Biochemist: The target is a cell wall hydrolase from Alphaproteobacteria, with this sequence: MTELSPLAASVRPEDMDVLARTIWGEARGEAPEGRTAVAWVIRNRAALAAERMARKATPHPLFGDGSLAGACKARWQFSCWNANDPNRGPMLAVGFADAAFADAFAVACRVLHAAVPDPTGGATHYHNHRIEPHWTRGARPTAMIGRHVFYTDVP

The starting minibinder is: MREEYDRLFDEVLREYYEEYFGEGEDFDFSEYLDEEERKVIKALRKAFVFAAALKKDKKTEELLLFIKDALRYLIYKAALRYKERRR

Here is the predicted structure of the unmutated complex.
């Protein structure tokens, strides 16, 4: 017997898990606002992919099927999820004894609840400030937070 | 006063427990957690009892929400391990 929990309809522990591990793998070296920014980008990507699924019944080519897990694990997005990445094993094994994971979990929960505002202006893309990817051409940054530059409306 | 908030924590715990294990299950889900996770449960109870006794403001409400999220997450992890071991 499976029923929707009255408590669980909007935020799920499965999403807490996948988002926290992605923050740990991608952004654990950033200051708190930087970790929040990455988490919000993932949430924004999932929302964009969910809209596409509703409209076209096809996953977003970059951001997956509309789930947070899809956005985190989408091909080419976060290398920490790649089978051959040396951080994958540590990322999957880490728990609350690791201070960086505890912080990542807290950030994930706050972002999933929208308990902190999106500091990125709705961004779906970002890059390290030391590089200039080709896709930034024709796009304007919406925020610079920590070591990252954030963009919405990337063509 | 502390006893009251301990009972409130038990009510929250039972609610999340029943979400994943079903009403009336009688076993210790903490057996499906590792030693560090069990320490976290104990810390969450202490934090809940302290925070629930404070005057309500945004900061306290955010702390209580985090405590509930962490508890629910740990119960979920226990449920996954329980399910895996019964296969």

Structural biologist: All the structures and effects on binding here are computed predictions, not measurements.

Biochemist: The binder's Arg72, on helix 3, hydrogen-bonds to the backbone of target Val11 and rests on Pro13. Where does the Arg72→Lys mutant land relative to our reference, the starting design?

Structural biologist: Below it in predicted binding. Lysine still touches target Pro13 but loses the hydrogen bond, and binder Tyr73 leaves target Met16. The shorter side chain probably cannot reach the backbone as arginine does.

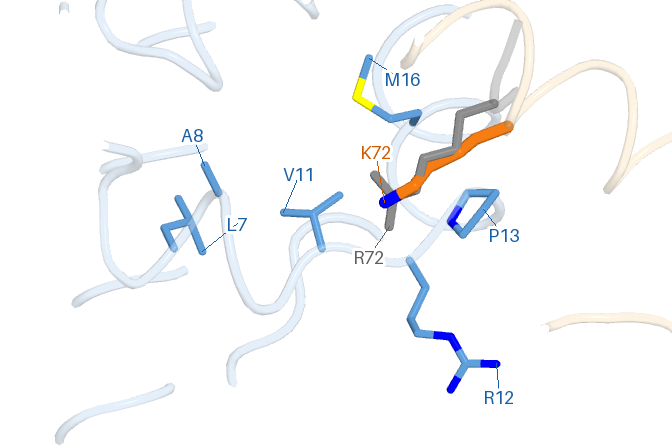
Arg72→Lys, with the old side chain in gray, the new one in orange, and target residues including Val11 and Pro13 in blue. In every panel, a dashed line is a polar contact in that particular model; the text goes by what most predictions agree on, which may be fewer bonds.

Biochemist: Would Arg72→Ile, at the same spot, bind more weakly than the reference, or more strongly?

Structural biologist: More weakly, the prediction says. Isoleucine touches target Pro13 and Met16, while binder Tyr73 again loses its Met16 contact. In this pose, nonpolar contact apparently cannot replace the hydrogen bond, so arginine stays.

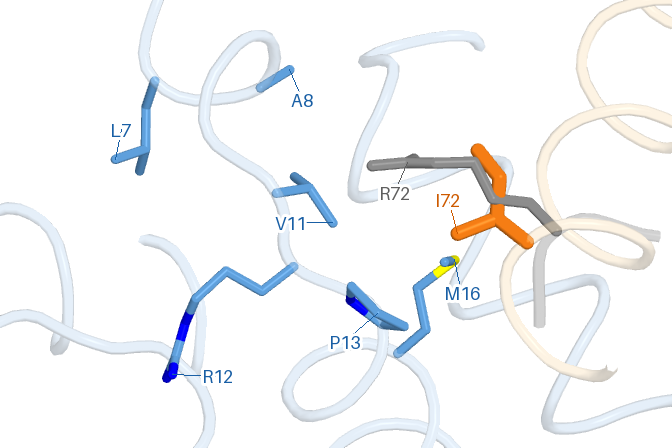
Arg72→Ile beside target Val11, Pro13 and Met16.

Biochemist: One turn along, binder Tyr76 lies against target Pro13 and Glu14. Does the binder attach better after Tyr76→Asp?

Structural biologist: No, it is predicted to attach far less well, with no reliable bound arrangement. Aspartate removes the ring covering target Pro13 and puts a negative charge near Glu14, and either could hurt.

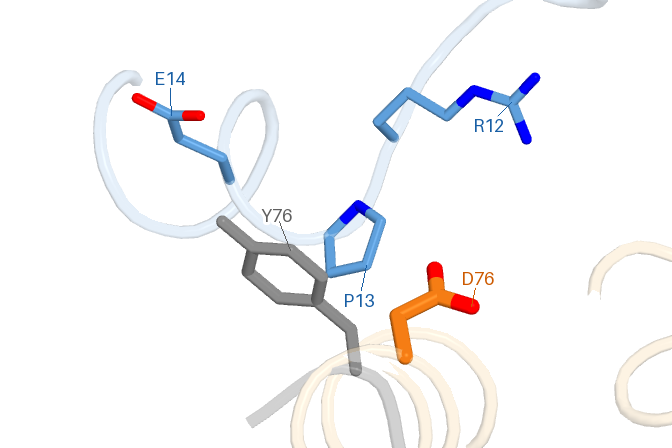
Tyr76→Asp near target Arg12, Pro13 and Glu14.

Biochemist: Binder Tyr73 touches target Met16, Asp17, Phe96 and Phe105, and hydrogen-bonds to Asp17 and Arg21. What's the verdict on Tyr73→Ala together with Glu15→Lys, Glu25→Val and Ala53→Lys, at three positions without steady target contact?

Structural biologist: Unfavourable, with much weaker predicted binding and no dependable pose. Losing so well connected a tyrosine is the likeliest cause, though the four substitutions cannot be separated.

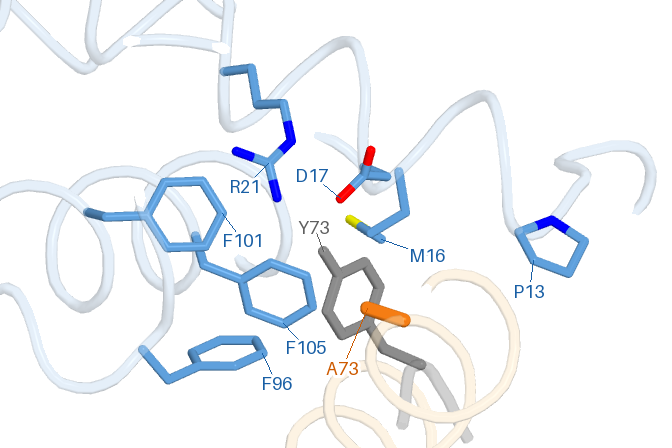
Tyr73→Ala among target Met16, Asp17, Arg21, Phe96 and Phe105.

Biochemist: Binder Val40 leans on target Phe96, and binder Phe66 on target Phe105 and Ala106. Weaker or stronger: the mutant with Val40→Ala, Phe66→His and Tyr73→Met?

Structural biologist: Far weaker, as computed, and the binder cannot be placed with confidence. All three substitutions alter contacts with the target's two phenylalanines, so together they probably erode one hydrophobic patch.

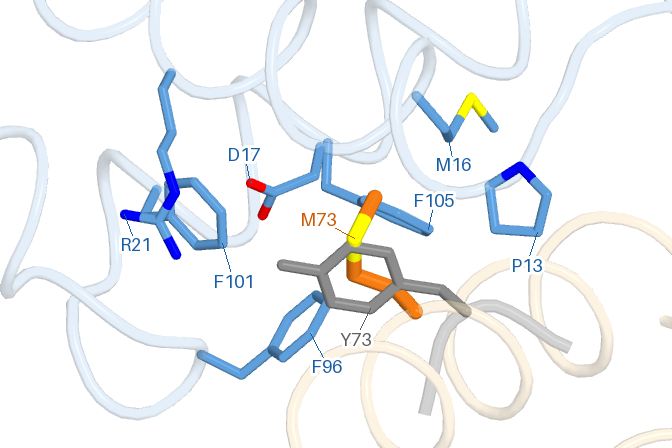
Tyr73→Met with target Asp17, Arg21, Phe96 and Phe105.

Biochemist: Binder Asp69 touches target Met16, Cys109 and His113, hydrogen-bonding to the last. Where does a mutant combining Asp69→Ile with Glu15→Tyr, Val40→Ser and Arg72→Val land?

Structural biologist: Far below the reference in the prediction, with no trustworthy pose. The new side chains at binder positions 69 and 72 cannot hydrogen-bond, and serine offers target Phe96 little nonpolar surface. Any of those losses might contribute.

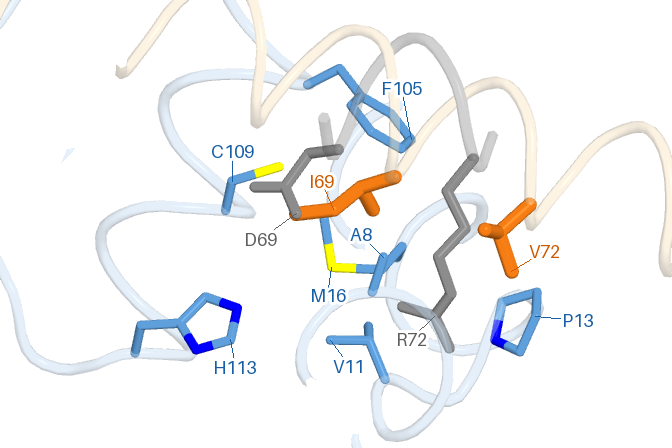
Asp69→Ile and Arg72→Val near target Val11, Pro13, Met16, Cys109 and His113.

Biochemist: Binder Lys68, on helix 3, has no lasting contact with the target. Would Lys68→Ala bind more weakly or more strongly?

Structural biologist: More strongly, by prediction, and it becomes the reference. The binder shifts, and its Ala68, Val12, Phe48 and Leu64 all meet target Leu4, although binder Asp69 keeps only its hydrogen bond with target His113. Removing a long, charged side chain seems to let that leucine settle into a hydrophobic pocket between the binder's helices.

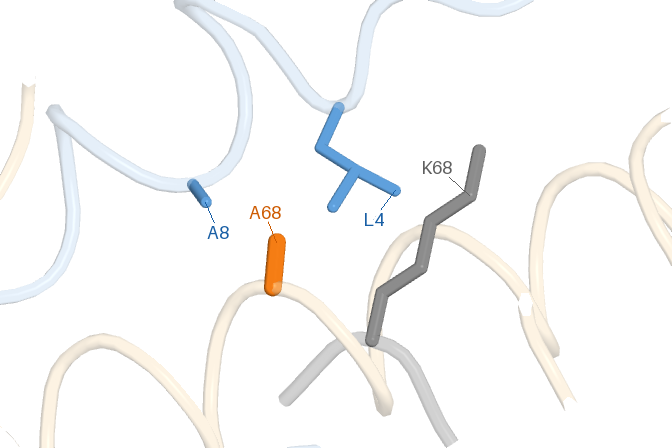
Lys68→Ala beside target Leu4 and Ala8.

Biochemist: With Ala68 in place, does Tyr76→His, on the ring facing target Pro13 and Glu14, make the binder attach better?

Structural biologist: No, modelled attachment is much poorer. Histidine touches both residues, but the pose moves. Binder Leu64 and Ala68 lose target Leu4 and binder Tyr73 loses target Met16, while new contacts form with target Leu7 and Phe105. Perhaps a larger ring is needed to hold the helix in position.

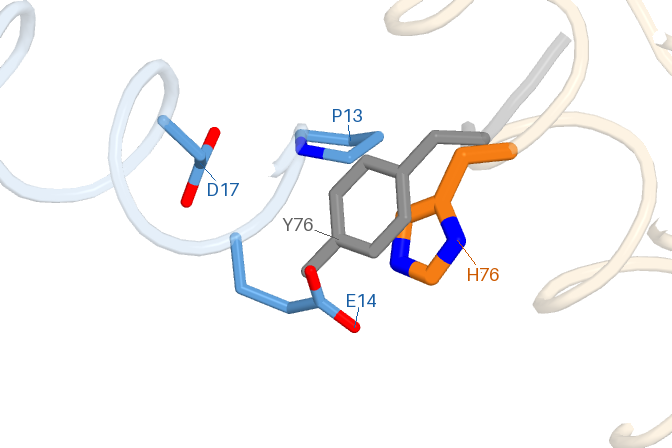
Tyr76→His against target Pro13, Glu14 and Asp17.

Biochemist: Binder Arg72 now sits against target Ala8 and Pro13, while binder Tyr5 and Ile67 have no consistent target partner. What's the verdict on Tyr5→His, Ile67→Leu, Arg72→Leu and Tyr76→Ser together?

Structural biologist: Very unfavourable for predicted binding, and no convincing complex emerges. Positions 72 and 76 have both been sensitive to single substitutions, so I suspect them, without being able to divide the blame.

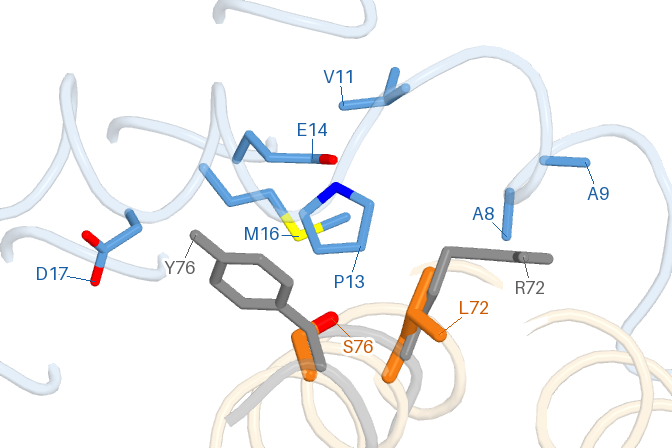
Arg72→Leu and Tyr76→Ser, laid onto the earlier design's pose, near target Ala8, Pro13 and Glu14.

Biochemist: Binder Leu65 touches target Leu7 and His113, binder Tyr73 has its original partners, and the binder's loop residues Leu54 and Lys56 make no steady contact. Weaker or stronger: Leu54→Ala, Lys56→Tyr, Leu65→His and Tyr73→Ile?

Structural biologist: Much weaker is the expectation. In a shifted pose, His65 touches target Pro6 and His113, and Ile73 touches target Pro13, Met16, Asp17 and Phe105, without tyrosine's hydrogen bonds. The loop positions stay uninvolved. Binder positions 73 and 74 both lose target Phe96, which may matter, as may the more polar residue at 65.

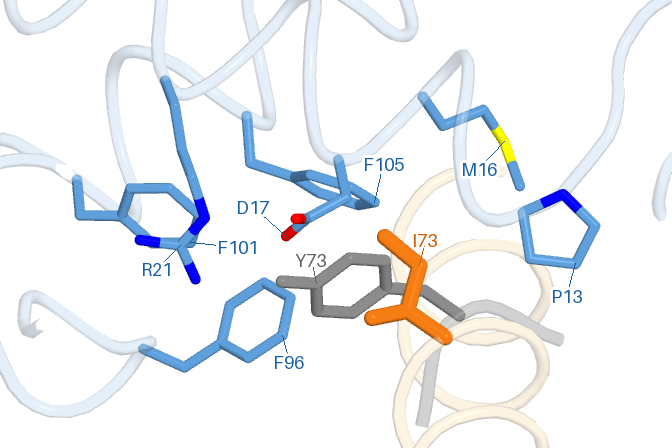
Tyr73→Ile among target Pro13, Met16, Asp17, Phe96 and Phe105.

Biochemist: Where does Tyr73→Ser alone land relative to the reference?

Structural biologist: Far below it, as modelled, with no reliable placement. This isolates position 73: serine has a hydroxyl, but is probably too small and polar to cover target Met16 and Phe105.

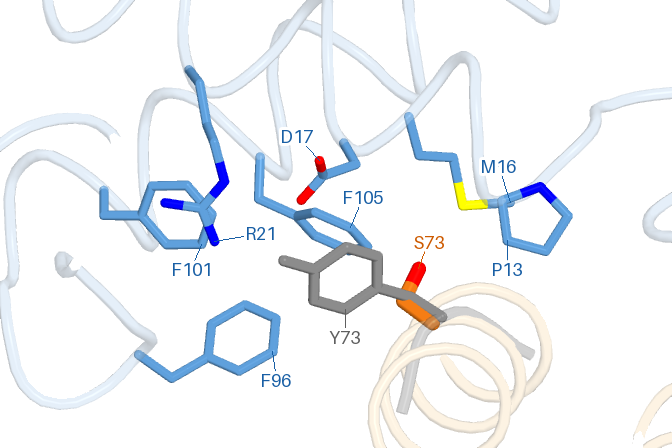
Tyr73→Ser, laid onto the earlier design's pose, with target Met16, Asp17, Arg21 and Phe105.

Biochemist: Binder Tyr16 only grazes target Leu4, Ser5 and Ala8, and binder Asp34 has no regular contact. Binder Asp69 touches target Met16 and Cys109 and hydrogen-bonds to His113. Would Tyr16→Trp, Asp34→Leu and Asp69→His bind more weakly or more strongly?

Structural biologist: More strongly, according to the prediction, so all three join Ala68 in the reference. Trp16 rests against target Leu4, Ser5 and Ala8. His69 keeps aspartate's contacts, hydrogen bond included, and adds target Ala8, Val11 and Phe105. Leu34 stays out of the interface.

Elsewhere, a few contacts go and others form, including binder Phe66 and Ala70 against target Phe96. Both new rings plausibly bury more nonpolar surface, but neither can be credited alone.

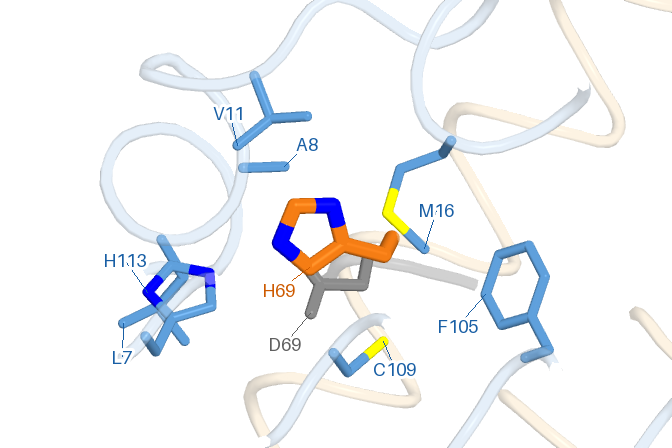
Asp69→His among target Ala8, Val11, Met16, Phe105, Cys109 and His113.

Biochemist: Binder Tyr76 now touches target Asp17 as well as Pro13 and Glu14. Can you say whether Tyr76→Trp attaches better?

Structural biologist: It is predicted to attach about as before, so the reference keeps tyrosine. Tryptophan covers the same three residues, while binder Tyr73 regains a hydrogen bond to target Asp17 and binder Ala70 loses target Phe105. Either large aromatic seems to suit this surface.

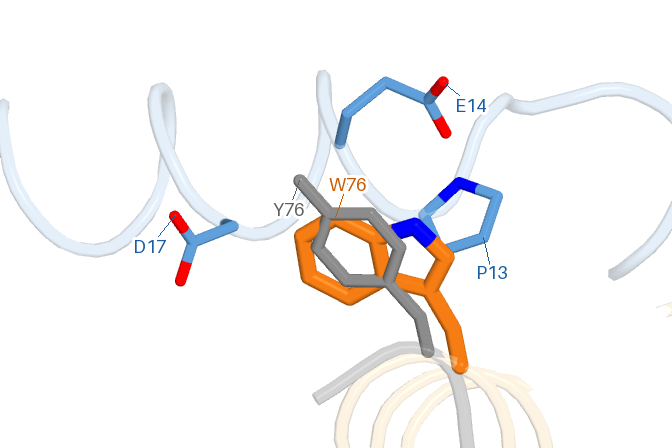
Tyr76→Trp against target Pro13, Glu14 and Asp17.

Biochemist: Binder Ala68 contacts target Leu4 and Leu7. What's the verdict on reverting it, Ala68→Lys?

Structural biologist: Unfavourable, with weaker computed binding. Lysine holds neither leucine, binder Trp16 loses target Leu4 and Ser5, and binder Glu15 loses a hydrogen bond to that serine. Binder Arg72 recovers its bond to the backbone of target Val11, evidently not enough to compensate. This supports the idea that lysine obstructs the target's N-terminal segment.

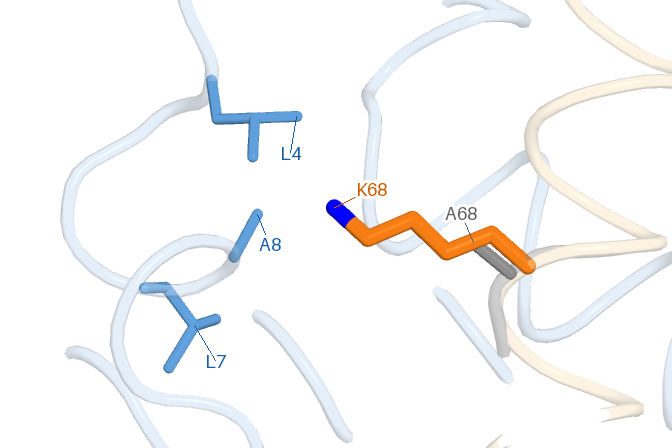
Ala68→Lys beside target Leu4, Leu7 and Ala8.

Biochemist: The binder's own Met1 makes no stable contact with the target. Weaker or stronger: Met1→Tyr?

Structural biologist: Neither, in the prediction, and methionine stays. Tyrosine finds no partner either, as one might expect away from the interface. Binder Tyr76 loses its contact with target Asp17, at no apparent cost.

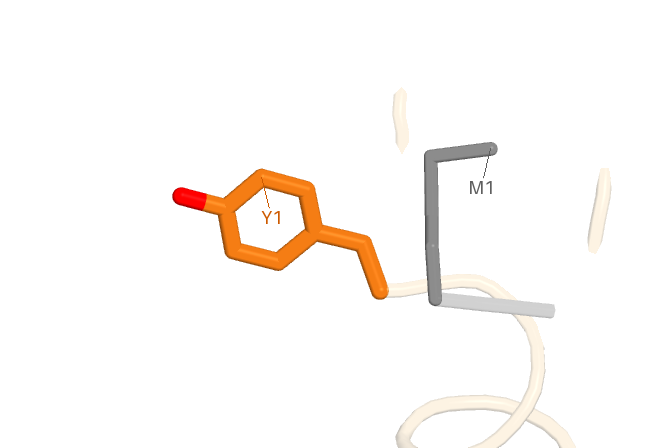
Met1→Tyr on the binder, with no target residue close enough to be drawn.

Biochemist: Binder Tyr73 now touches target Asp17, Phe96, Phe101 and Phe105 and hydrogen-bonds to Arg21, whereas binder Phe21 and Arg85 lack steady contacts. Where does the mutant with Phe21→Leu, Tyr73→Val, Tyr76→Trp and Arg85→Ala land?

Structural biologist: Above the reference in predicted binding, and all four are carried forward. Val73 touches target Pro13, Met16, Asp17 and Phe105, and Trp76 covers target Pro13, Glu14 and Asp17. Leu21 and Ala85 remain unengaged, and some contacts with target Ser5, Leu7 and Ala8 disappear.

So tyrosine at 73 is dispensable in this setting, but the contacts don't explain the gain. Trp76 alone is neutral, and Ile73 touches the same residues as Val73 in a mutant that fares much worse. The accompanying substitutions may make the difference.

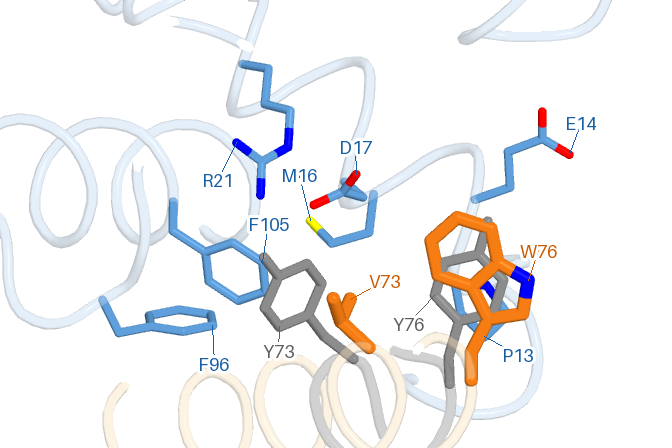
Tyr73→Val and Tyr76→Trp with target Pro13, Glu14, Met16, Asp17 and Phe105.

Biochemist: Would Trp76→Leu, replacing that ring over target Pro13, Glu14 and Asp17, bind more weakly or more strongly?

Structural biologist: Far more weakly, the prediction suggests, with no credible bound pose. Hydrophobicity alone appears insufficient here, since leucine lacks the broad, flat face that an aromatic ring can lay against proline.

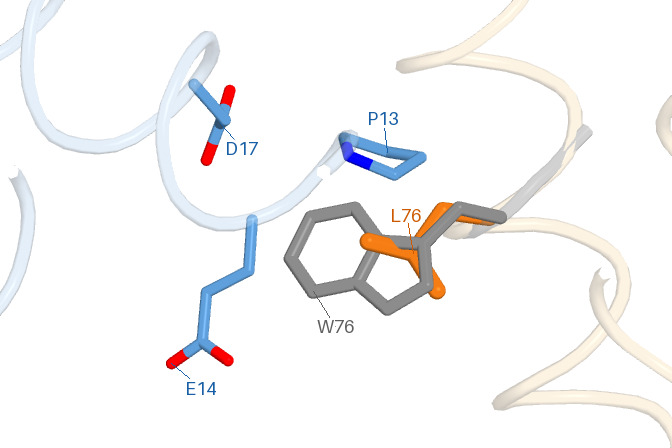
Trp76→Leu, laid onto the earlier design's pose, near target Pro13, Glu14 and Asp17.

Biochemist: Which design comes out best overall?

Structural biologist: The one carrying Tyr16→Trp, Phe21→Leu, Asp34→Leu, Lys68→Ala, Asp69→His, Tyr73→Val, Tyr76→Trp and Arg85→Ala. It is predicted to bind far better than the start, through a confidently modelled interface.

Its sequence is: MREEYDRLFDEVLREWYEEYLGEGEDFDFSEYLLEEERKVIKALRKAFVFAAALKKDKKTEELLLFIAHALRVLIWKAALRYKEARR

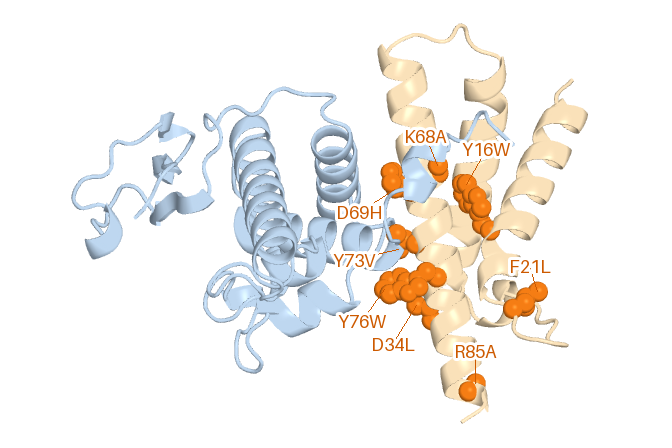
The whole final complex, with the target in pale blue, the binder in pale orange and the side chains that differ from the start as orange spheres.

Biochemist: So what does this target want from a binder?

Structural biologist: The predictions favour a largely nonpolar face on the binder's helix 3, with the clearest evidence at positions 68 and 76. Alanine at 68 appears to leave room for target Leu4, which also meets binder Trp16 and Phe48. Position 76 calls for a large aromatic, tyrosine or tryptophan, over target Pro13 and Glu14. At 72, arginine is preferred, probably because it can both lie along target Pro13 and hydrogen-bond to the nearby backbone, at Ala8 in the final design.

Other preferences are less certain because they come from combined substitutions. Histidine at 69 fills the space by target Met16 and Cys109 while bonding to His113. Position 73 takes tyrosine or, in the final setting, valine against target Phe105. Binder Val40, Phe66, Ala70 and Leu74 cover the patch around target Phe96, and binder Leu65 meets target His113, so I would keep them hydrophobic.

The predictions argue against lysine at 68, lysine or isoleucine at 72, serine at 73, and aspartate, histidine or leucine at 76. They also disfavour stripping several established contacts at once.